# Substitutions in a minibinder against a viral tRNA nucleotidyltransferase

The target is a viral tRNA nucleotidyltransferase.

Target sequence: MKYNIPEAVQHVIDQLKLVGIEATLVGGALRAAALGGTSNDYDLVIFGEREDFFHTDKEIEYLGFRNQHHDEYCNNEGYVADWRKDDVNIIMYDSCKVADWYALIEVFDLNINQWYINEAGELENDYYDPETKLVSINPFRDGLGHAERLTQRIERFRTMLPDLDWSEIEKRRKVNDYLGTEIVSYV

Starting binder sequence: SDDDDGDFSEEEKEKSKFAFDFLKDESLALFAPLKKKIAKGRSPAVIANFKRQTYAFLIDKRNRFKKKGDKKGARGMLALIQKFEAQFL

Structure prediction before any mutation:
């Protein structure tokens, strides 16, 4: 299925490219196009070294974006900062920790969030099978420090996308009820 | 060889086997996307990152069994680590 990036979003991508910043559309807008439901924002991800933040910030703010947060004290290993203008978010990741957009989507929490636009301009997802519609937790994201947030996100997506197959998620919860959360899963 | 789980109740032994069987299935399921990435000719960096993440997952699960004193579970996870290494590393 071809995905058409909205003109306003494509304009931002093009303006960033003119100053040497490669931006990639990921996240909820792609999920909504592929599976239905809603998404409020367009998430553009960029990659650079932390010491380049002030230059990157200058270029992005010149385009009319406002910085929302800067991980100034390096509390997050990969996240650096984000900016917003209207319904577009630009999110910067440390290229020393997260090499590129593909490496980023590989660690998204649920398979239903791992969409990308391939070289033919089509929506693709390496972990979601439309024939089964199975929702899966990314095993690389089943960590103690993430369990509450992931549980809340799962409930939100179940409400939004009730026609997907949630049976693996339900099985995990039954496993946790039987075994506790110490060995198999925190979620 | 010696499987020392003599202090575990029958219920604890059953839960241990269930936990290992669940993790075995989940661990082996990670092999398929890695094979697919290799077959698709994804970049060496993409393949190496997935290998690293899978290896870390397997080691973490083995360590959880070790922390509980579950020697059978830890040995089972070690066998899965060795299978992954033999096939992909």
């Amino acid at each position: 299925m071809k995905y058409n990036i909205p003109e306003a979003v494509q304009h931002v991508i093009d303006q960033l490219k003119l100053v040497g910043i490669e931006a990639t559309l990921v996240g909820g807008a792609l999920r909504a196009a592929a599976l239905g439901g809603t998404s409020n924002d367009y998430d553009l991800v960029i990659f650079g070294e932390r010491e380049d933040f002030f230059h990157t910030d200058k270029e992005i703010e010149y385009l009319g974006f406002r910085n929302q947060h800067h991980d100034e004290y390096c509390n997050n290993e990969g996240y650096v900062a984000d900016w917003r203008k209207d319904d577009v978010n630009i999110i910067m990741y440390d290229s020393c920790k997260v090499a590129d957009w593909y490496a980023l989507i590989e660690v998204f929490d649920l398979n239903i969030n791992q969409w990308y636009i391939n070289e033919a301009g089509e929506l693709e997802n390496d972990y979601y099978d439309p024939e089964t519609k199975l929702v899966s937790i990314n095993p690389f994201r089943d960590g103690l420090g993430h369990a509450e947030r992931l549980t809340q996100r799962i409930e939100r997506f179940r409400t939004m996308l009730p026609d997907l197959d949630w049976s693996e998620i339900e099985k995990r919860r039954k496993v946790n009820d039987y075994l506790g959360t110490e060995i198999v899963s925190y979620v | 060889s010696d499987d020392d789980d003599g202090d575990f109740s029958e219920e604890e032994k059953e839960k241990s086997k269930f936990a290992f069987d669940f993790l075995k299935d989940e661990s082996l399921a990670l092999f398929a996307p890695l094979k697919k990435k290799i077959a698709k000719g994804r970049s060496p960096a993409v393949i190496a990152n997935f290998k690293r993440q899978t290896y870390a997952f397997l080691i973490d699960k083995r360590n959880r069994f070790k922390k509980k004193g579950d020697k059978k579970g830890a040995r089972g996870m070690l066998a899965l680590i060795q299978k992954f290494e033999a096939q992909f590393l």

All structures and effects on binding are computed predictions, and none has been tested experimentally.

## The surface around target Tyr102 and Phe140

Trial 1 introduces R42S/F57M, and predicted binding deteriorates sharply relative to the parent, the best design so far. In the parent, binder loop residue Arg42 rests against target Tyr102, hydrogen-bonds to Tyr116 and forms a salt bridge with Asp126. Binder Phe57, on helix 2, covers target Pro139 and Phe140. Serine lacks arginine's reach and charge, and methionine lacks the aromatic ring. The variant cannot be placed reliably on the target, so its contacts are unknown and neither substitution can be blamed alone. Both are discarded.

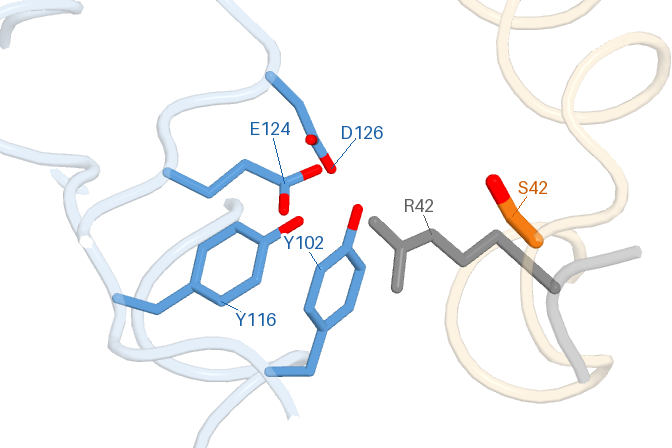
R42S is superposed on the parent's pose, with the old side chain gray, the new one orange, and target Tyr102, Tyr116, Glu124 and Asp126 blue. Dashes in these pictures mark polar contacts in a single prediction; the text goes by what most predictions agree on, which may be fewer bonds.

In trial 2, the Q53K variant's predicted affinity increases. Glutamine and lysine at this helix 2 position both lie against target Phe140, but the binder shifts. On helix 1, binder Ser16 gains target Tyr178, and binder Phe18 moves from that tyrosine to target Lys171 and Lys174. Binder Lys15 loses its contact with target Leu179 and its hydrogen bond to the Tyr178 backbone. The gain may reflect this repositioning more than any local interaction. Q53K is carried forward.

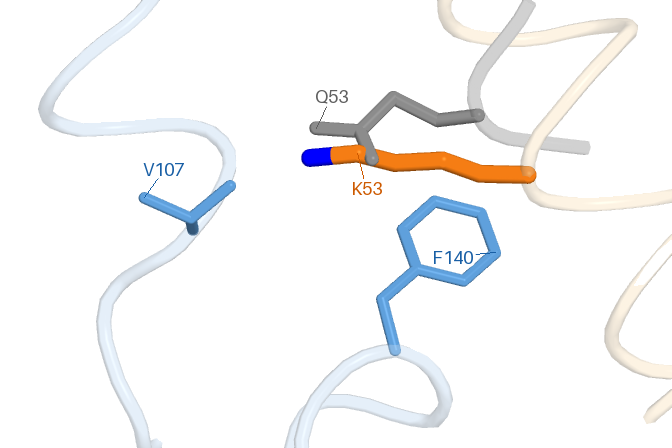
Q53K is shown with target Val107 and Phe140.

In trial 3, P33V/V46F is predicted to make the binder hold the target more tightly. Binder Val33, on helix 1, touches target Tyr127 as proline did, and may suit the helix better because it restores a backbone NH. On helix 2, the larger Phe46 keeps valine's contact with target Tyr102 and extends to Glu106. Binder Arg42 and Arg52 gain hydrogen bonds to target Tyr102 and the Tyr186 backbone, respectively. Binder Lys37 replaces its neighbor Lys36 in pairing with target Asp126 and loses its hydrogen bond to target Tyr127. The substitutions' contributions cannot be separated, and both enter the parent.

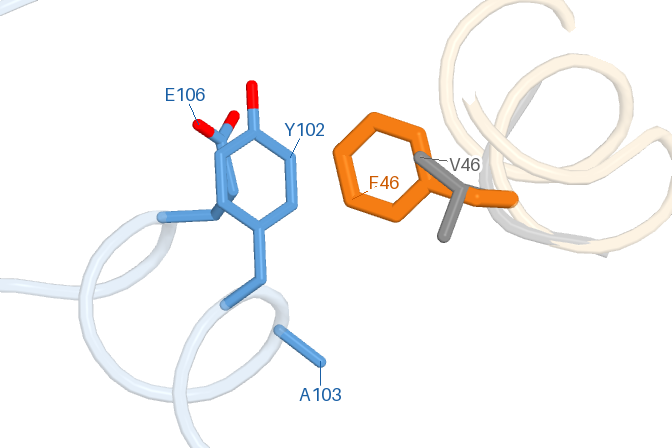
V46F is shown with target Tyr102, Ala103 and Glu106.

Introduced into helix 1 in trial 4, L30I leaves predicted affinity about the same. Isoleucine meets target Pro139 and Phe140 as leucine does, suggesting that this hydrophobic patch accepts either branching pattern. The parent is retained.

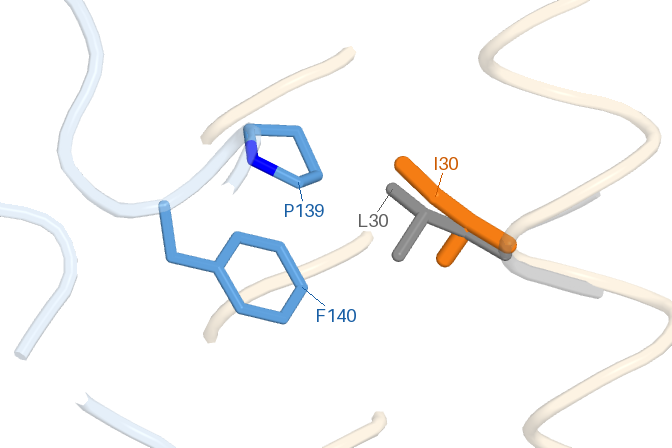
L30I is shown with target Pro139 and Phe140.

Trial 5, R42I/K53P, marks a regression from the parent in predicted binding. Binder Arg42 had engaged target Tyr102, and binder Lys53 had lain along target Phe140, Tyr186 and Val187. Neither replacement keeps a stable contact, and binder Val33 and Lys37 lose interactions too. Proline may distort helix 2, while the isoleucine side chain cannot hydrogen-bond. Either could explain the decline, and neither is kept.

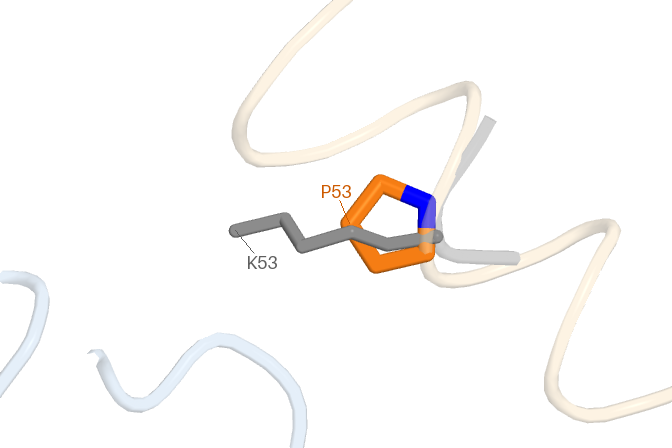
K53P is shown with the parent superposed on the new pose and no target residue near enough to draw.

## The target's C-terminal segment

Trial 6 introduces F50Y/D60E on helix 2, and predicted binding is essentially unchanged. Binder Tyr50 preserves the aromatic contact with target Phe140. Binder Glu60 still touches target Val184 and Tyr186, but loses aspartate's hydrogen bond to the latter and approaches the like-charged target Glu182. These apparent drawbacks bring no clear net penalty, and the parent stands.

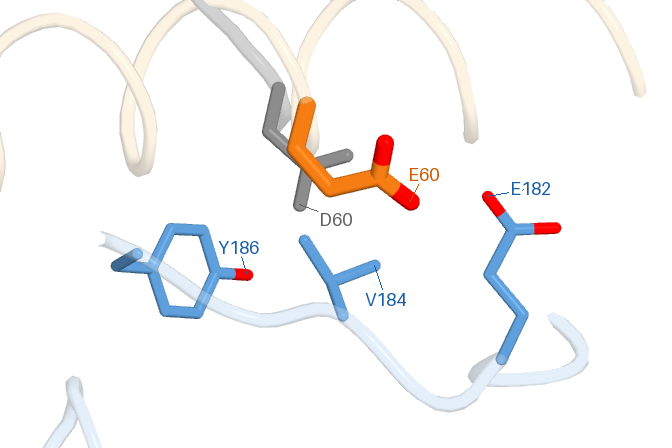
D60E is shown with target Glu182, Val184 and Tyr186.

In trial 7, the F57Y/R64K variant's computed affinity is maintained. On helix 2, binder Tyr57 keeps target Pro139 but loses Tyr186. Binder Lys64 keeps target Leu179 and adds Thr181, without arginine's hydrogen bonds to the backbone of target Gly180 and Glu182. Preserving the ring and the positive charge may be sufficient. Neither substitution is adopted.

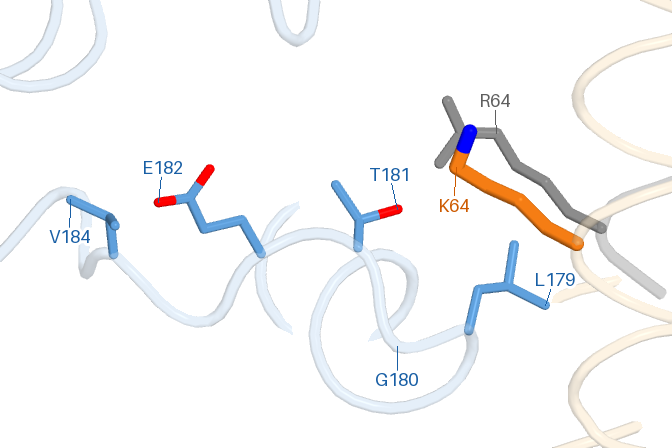
R64K is shown with target Leu179, Gly180, Thr181, Glu182 and Val184.

In trial 8, K15L makes the modeled binding neither appreciably tighter nor looser. On helix 1, leucine retains lysine's contact with target Tyr178 and adds target Lys174. The position probably contributes through its hydrocarbon rather than its charge. The parent keeps Lys15.

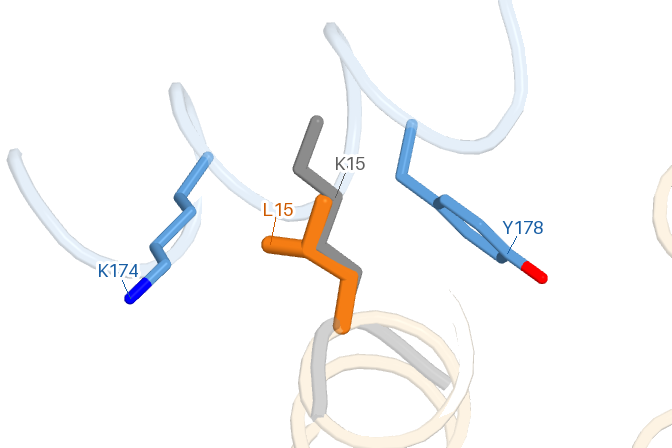
K15L is shown with target Lys174 and Tyr178.

## The acidic patch and the aromatic contacts

Introduced together in trial 9, K37T/D60R conserves predicted affinity. Binder Lys37, on helix 1, forms salt bridges with target Glu106 and Asp126 and a hydrogen bond to Tyr102, whereas the short threonine only rests against Tyr102. Binder Lys36 picks up target Asp126, possibly compensating. Binder Arg60 keeps target Val184 but loses Tyr186. The parent is unchanged.

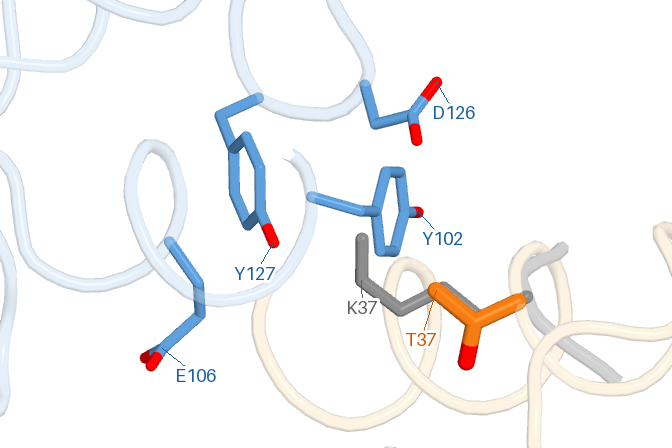
K37T is shown with target Tyr102, Glu106, Asp126 and Tyr127.

Trial 10, L30E/D70F, is a large step back in predicted binding. Binder Glu30 retains target Pro139 but loses Phe140, and places a charge on a hydrophobic patch, where shedding water is probably costly. In a binder loop, Phe70 gives up aspartate's hydrogen bond to target Tyr178 and finds no lasting partner. Binder Asp60 also separates from target Tyr186. Neither substitution is tested alone, and both are discarded.

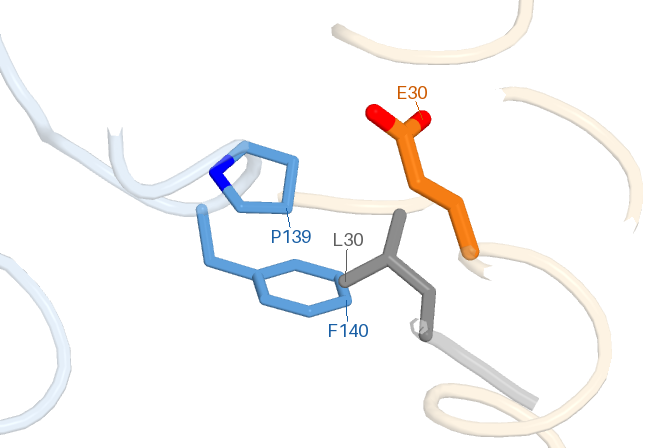
L30E is shown with target Pro139 and Phe140.

Trial 11 introduces K53Q/K68R on helix 2, and predicted binding stays near the parent's. The restored binder Gln53 keeps target Phe140 and Tyr186, loses Val187 and hydrogen-bonds to the Tyr186 backbone. Binder Arg68 reproduces lysine's packing and backbone hydrogen bond with target Tyr178. Despite its earlier benefit, Lys53 appears replaceable in this background. The variant is not carried forward.

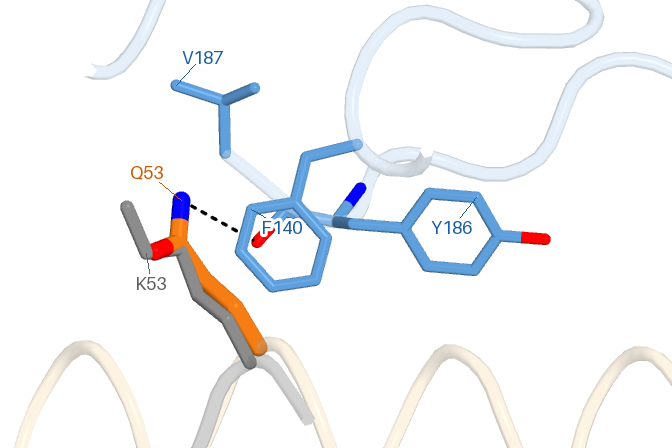
K53Q is shown with target Phe140, Tyr186 and Val187.

In trial 12, the K37L variant's expected affinity holds about steady. Leucine exchanges lysine's salt bridges and hydrogen bond for simple contact with target Asp126, which binder Lys36 again engages. This single substitution suggests that the charge at binder position 37 is dispensable, perhaps because its neighbor stands in. The parent is retained.

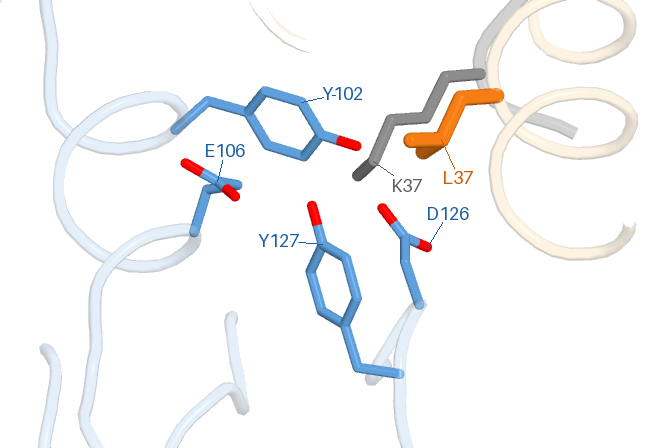
K37L is shown with target Tyr102, Glu106, Asp126 and Tyr127.

In trial 13, K37A/Q82N leaves the binder's predicted hold on the target much as it was. Binder Ala37 loses lysine's polar interactions and only grazes target Tyr102, while binder Lys36 once more meets target Asp126. Binder position 82, on helix 3, has no consistent contact before or after. Side-chain bulk at position 37 thus also seems unnecessary. Neither substitution is kept.

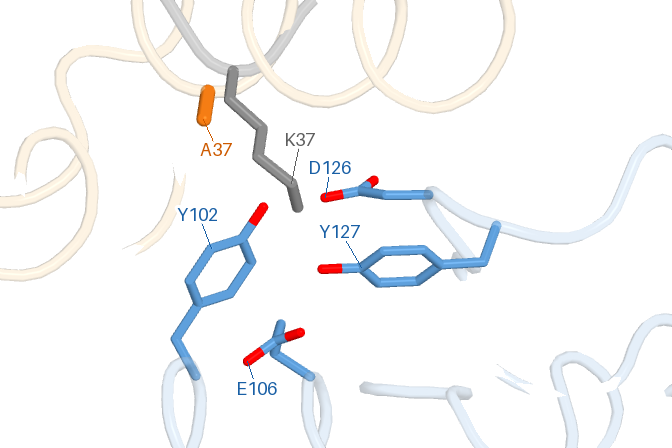
K37A is shown with target Tyr102, Glu106, Asp126 and Tyr127.

## The hydrophobic face of helix 1 and the interface rim

Introduced into helix 1 in trial 14, K17R/L30I gives a predicted affinity close to the parent's. Neither lysine nor arginine at binder position 17 steadily engages the target. Binder Ile30 again matches leucine's contacts with target Pro139 and Phe140, consistent with trial 4. The parent stands.

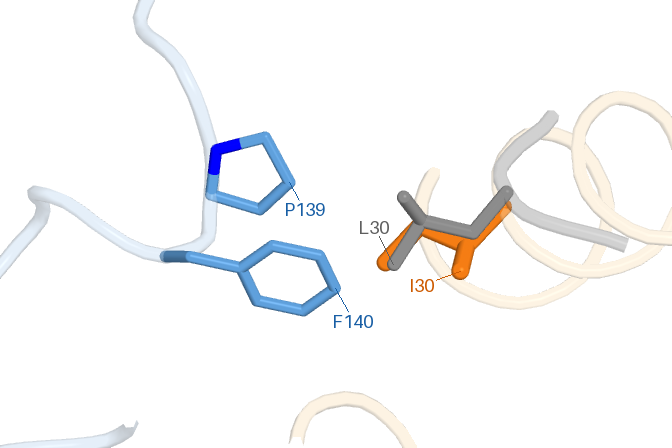
L30I, from the K17R/L30I variant, is shown with target Pro139 and Phe140.

Trial 15, L23Y, brings no clear change in predicted binding. The larger side chain on helix 1 keeps leucine's contact with target Val175 and reaches Leu179. Meanwhile, binder Arg64 loses its hydrogen bond to the target Glu182 backbone and binder Phe65 leaves target Tyr178, which may offset the added packing. The parent keeps Leu23.

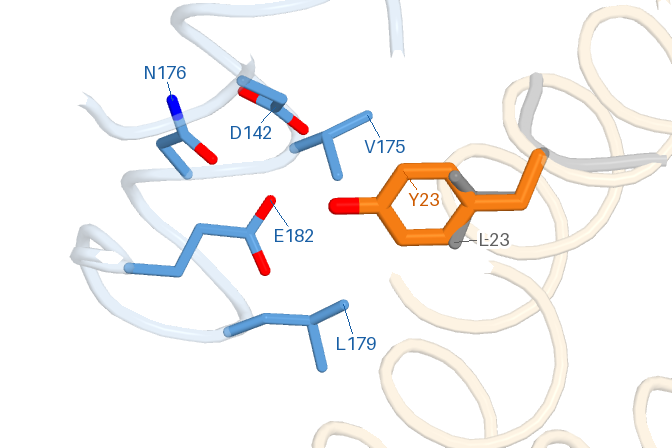
L23Y is shown with target Asp142, Val175, Asn176, Leu179 and Glu182.

Trial 16 introduces K67Y on helix 2, and predicted binding remains about level with the parent's. Binder Lys67 only brushes target Glu182, and tyrosine makes no persistent contact, so there is probably little to lose at this position. The substitution is not adopted.

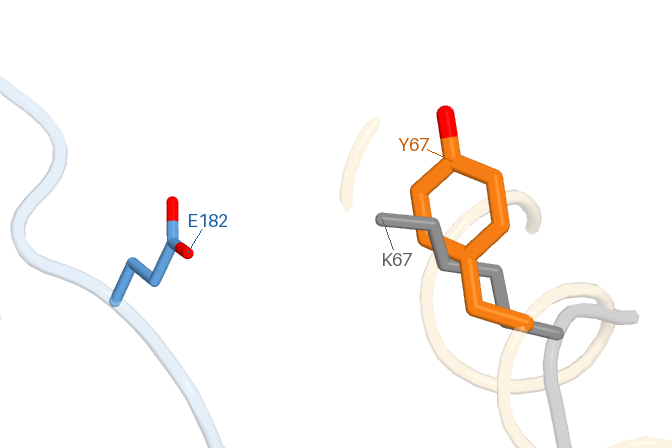
K67Y is shown with target Glu182.

## The interface as a whole

The best design carries P33V/V46F/Q53K. It is predicted to bind far better than the starting design, and its interface is modeled with confidence.

Final binder sequence: SDDDDGDFSEEEKEKSKFAFDFLKDESLALFAVLKKKIAKGRSPAFIANFKRKTYAFLIDKRNRFKKKGDKKGARGMLALIQKFEAQFL

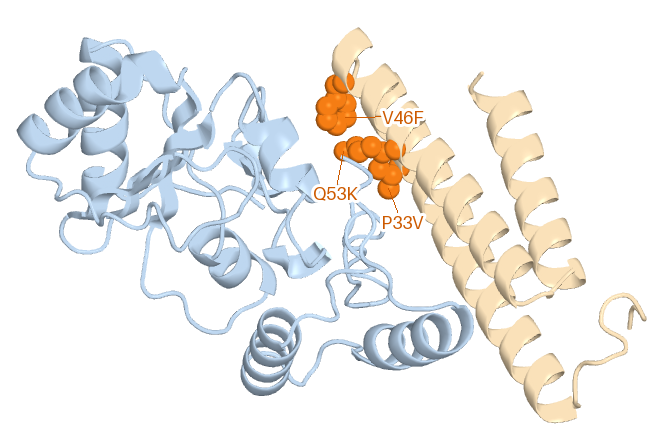
The final complex is shown with the target pale blue, the binder pale orange and the P33V/V46F/Q53K side chains as orange spheres.

The predictions favor a binder that covers target Pro139 and Phe140 with nonpolar surface: leucine or isoleucine at binder position 30, aromatic rings at 50 and 57, and the long side chain of Lys53, for which glutamine can serve in some backgrounds. They also favor binder Val33 and Phe46 together, against target Tyr127 and Tyr102, respectively. In the model, binder Phe18, Phe22, Leu23 and Phe65 line the target helix bearing Val175 and Tyr178, while binder Glu26, Lys40 and Lys61 supply complementary charges. Binder positions 15, 23, 37 and 67 tolerate the substitutions tried, without predicted gain.

The predictions disfavor replacing binder Arg42, removing the ring at 57, placing proline at 53, putting an acid at 30 and replacing Asp70 with phenylalanine. Each of these cautions comes from paired substitutions, so the individual costs remain inferences.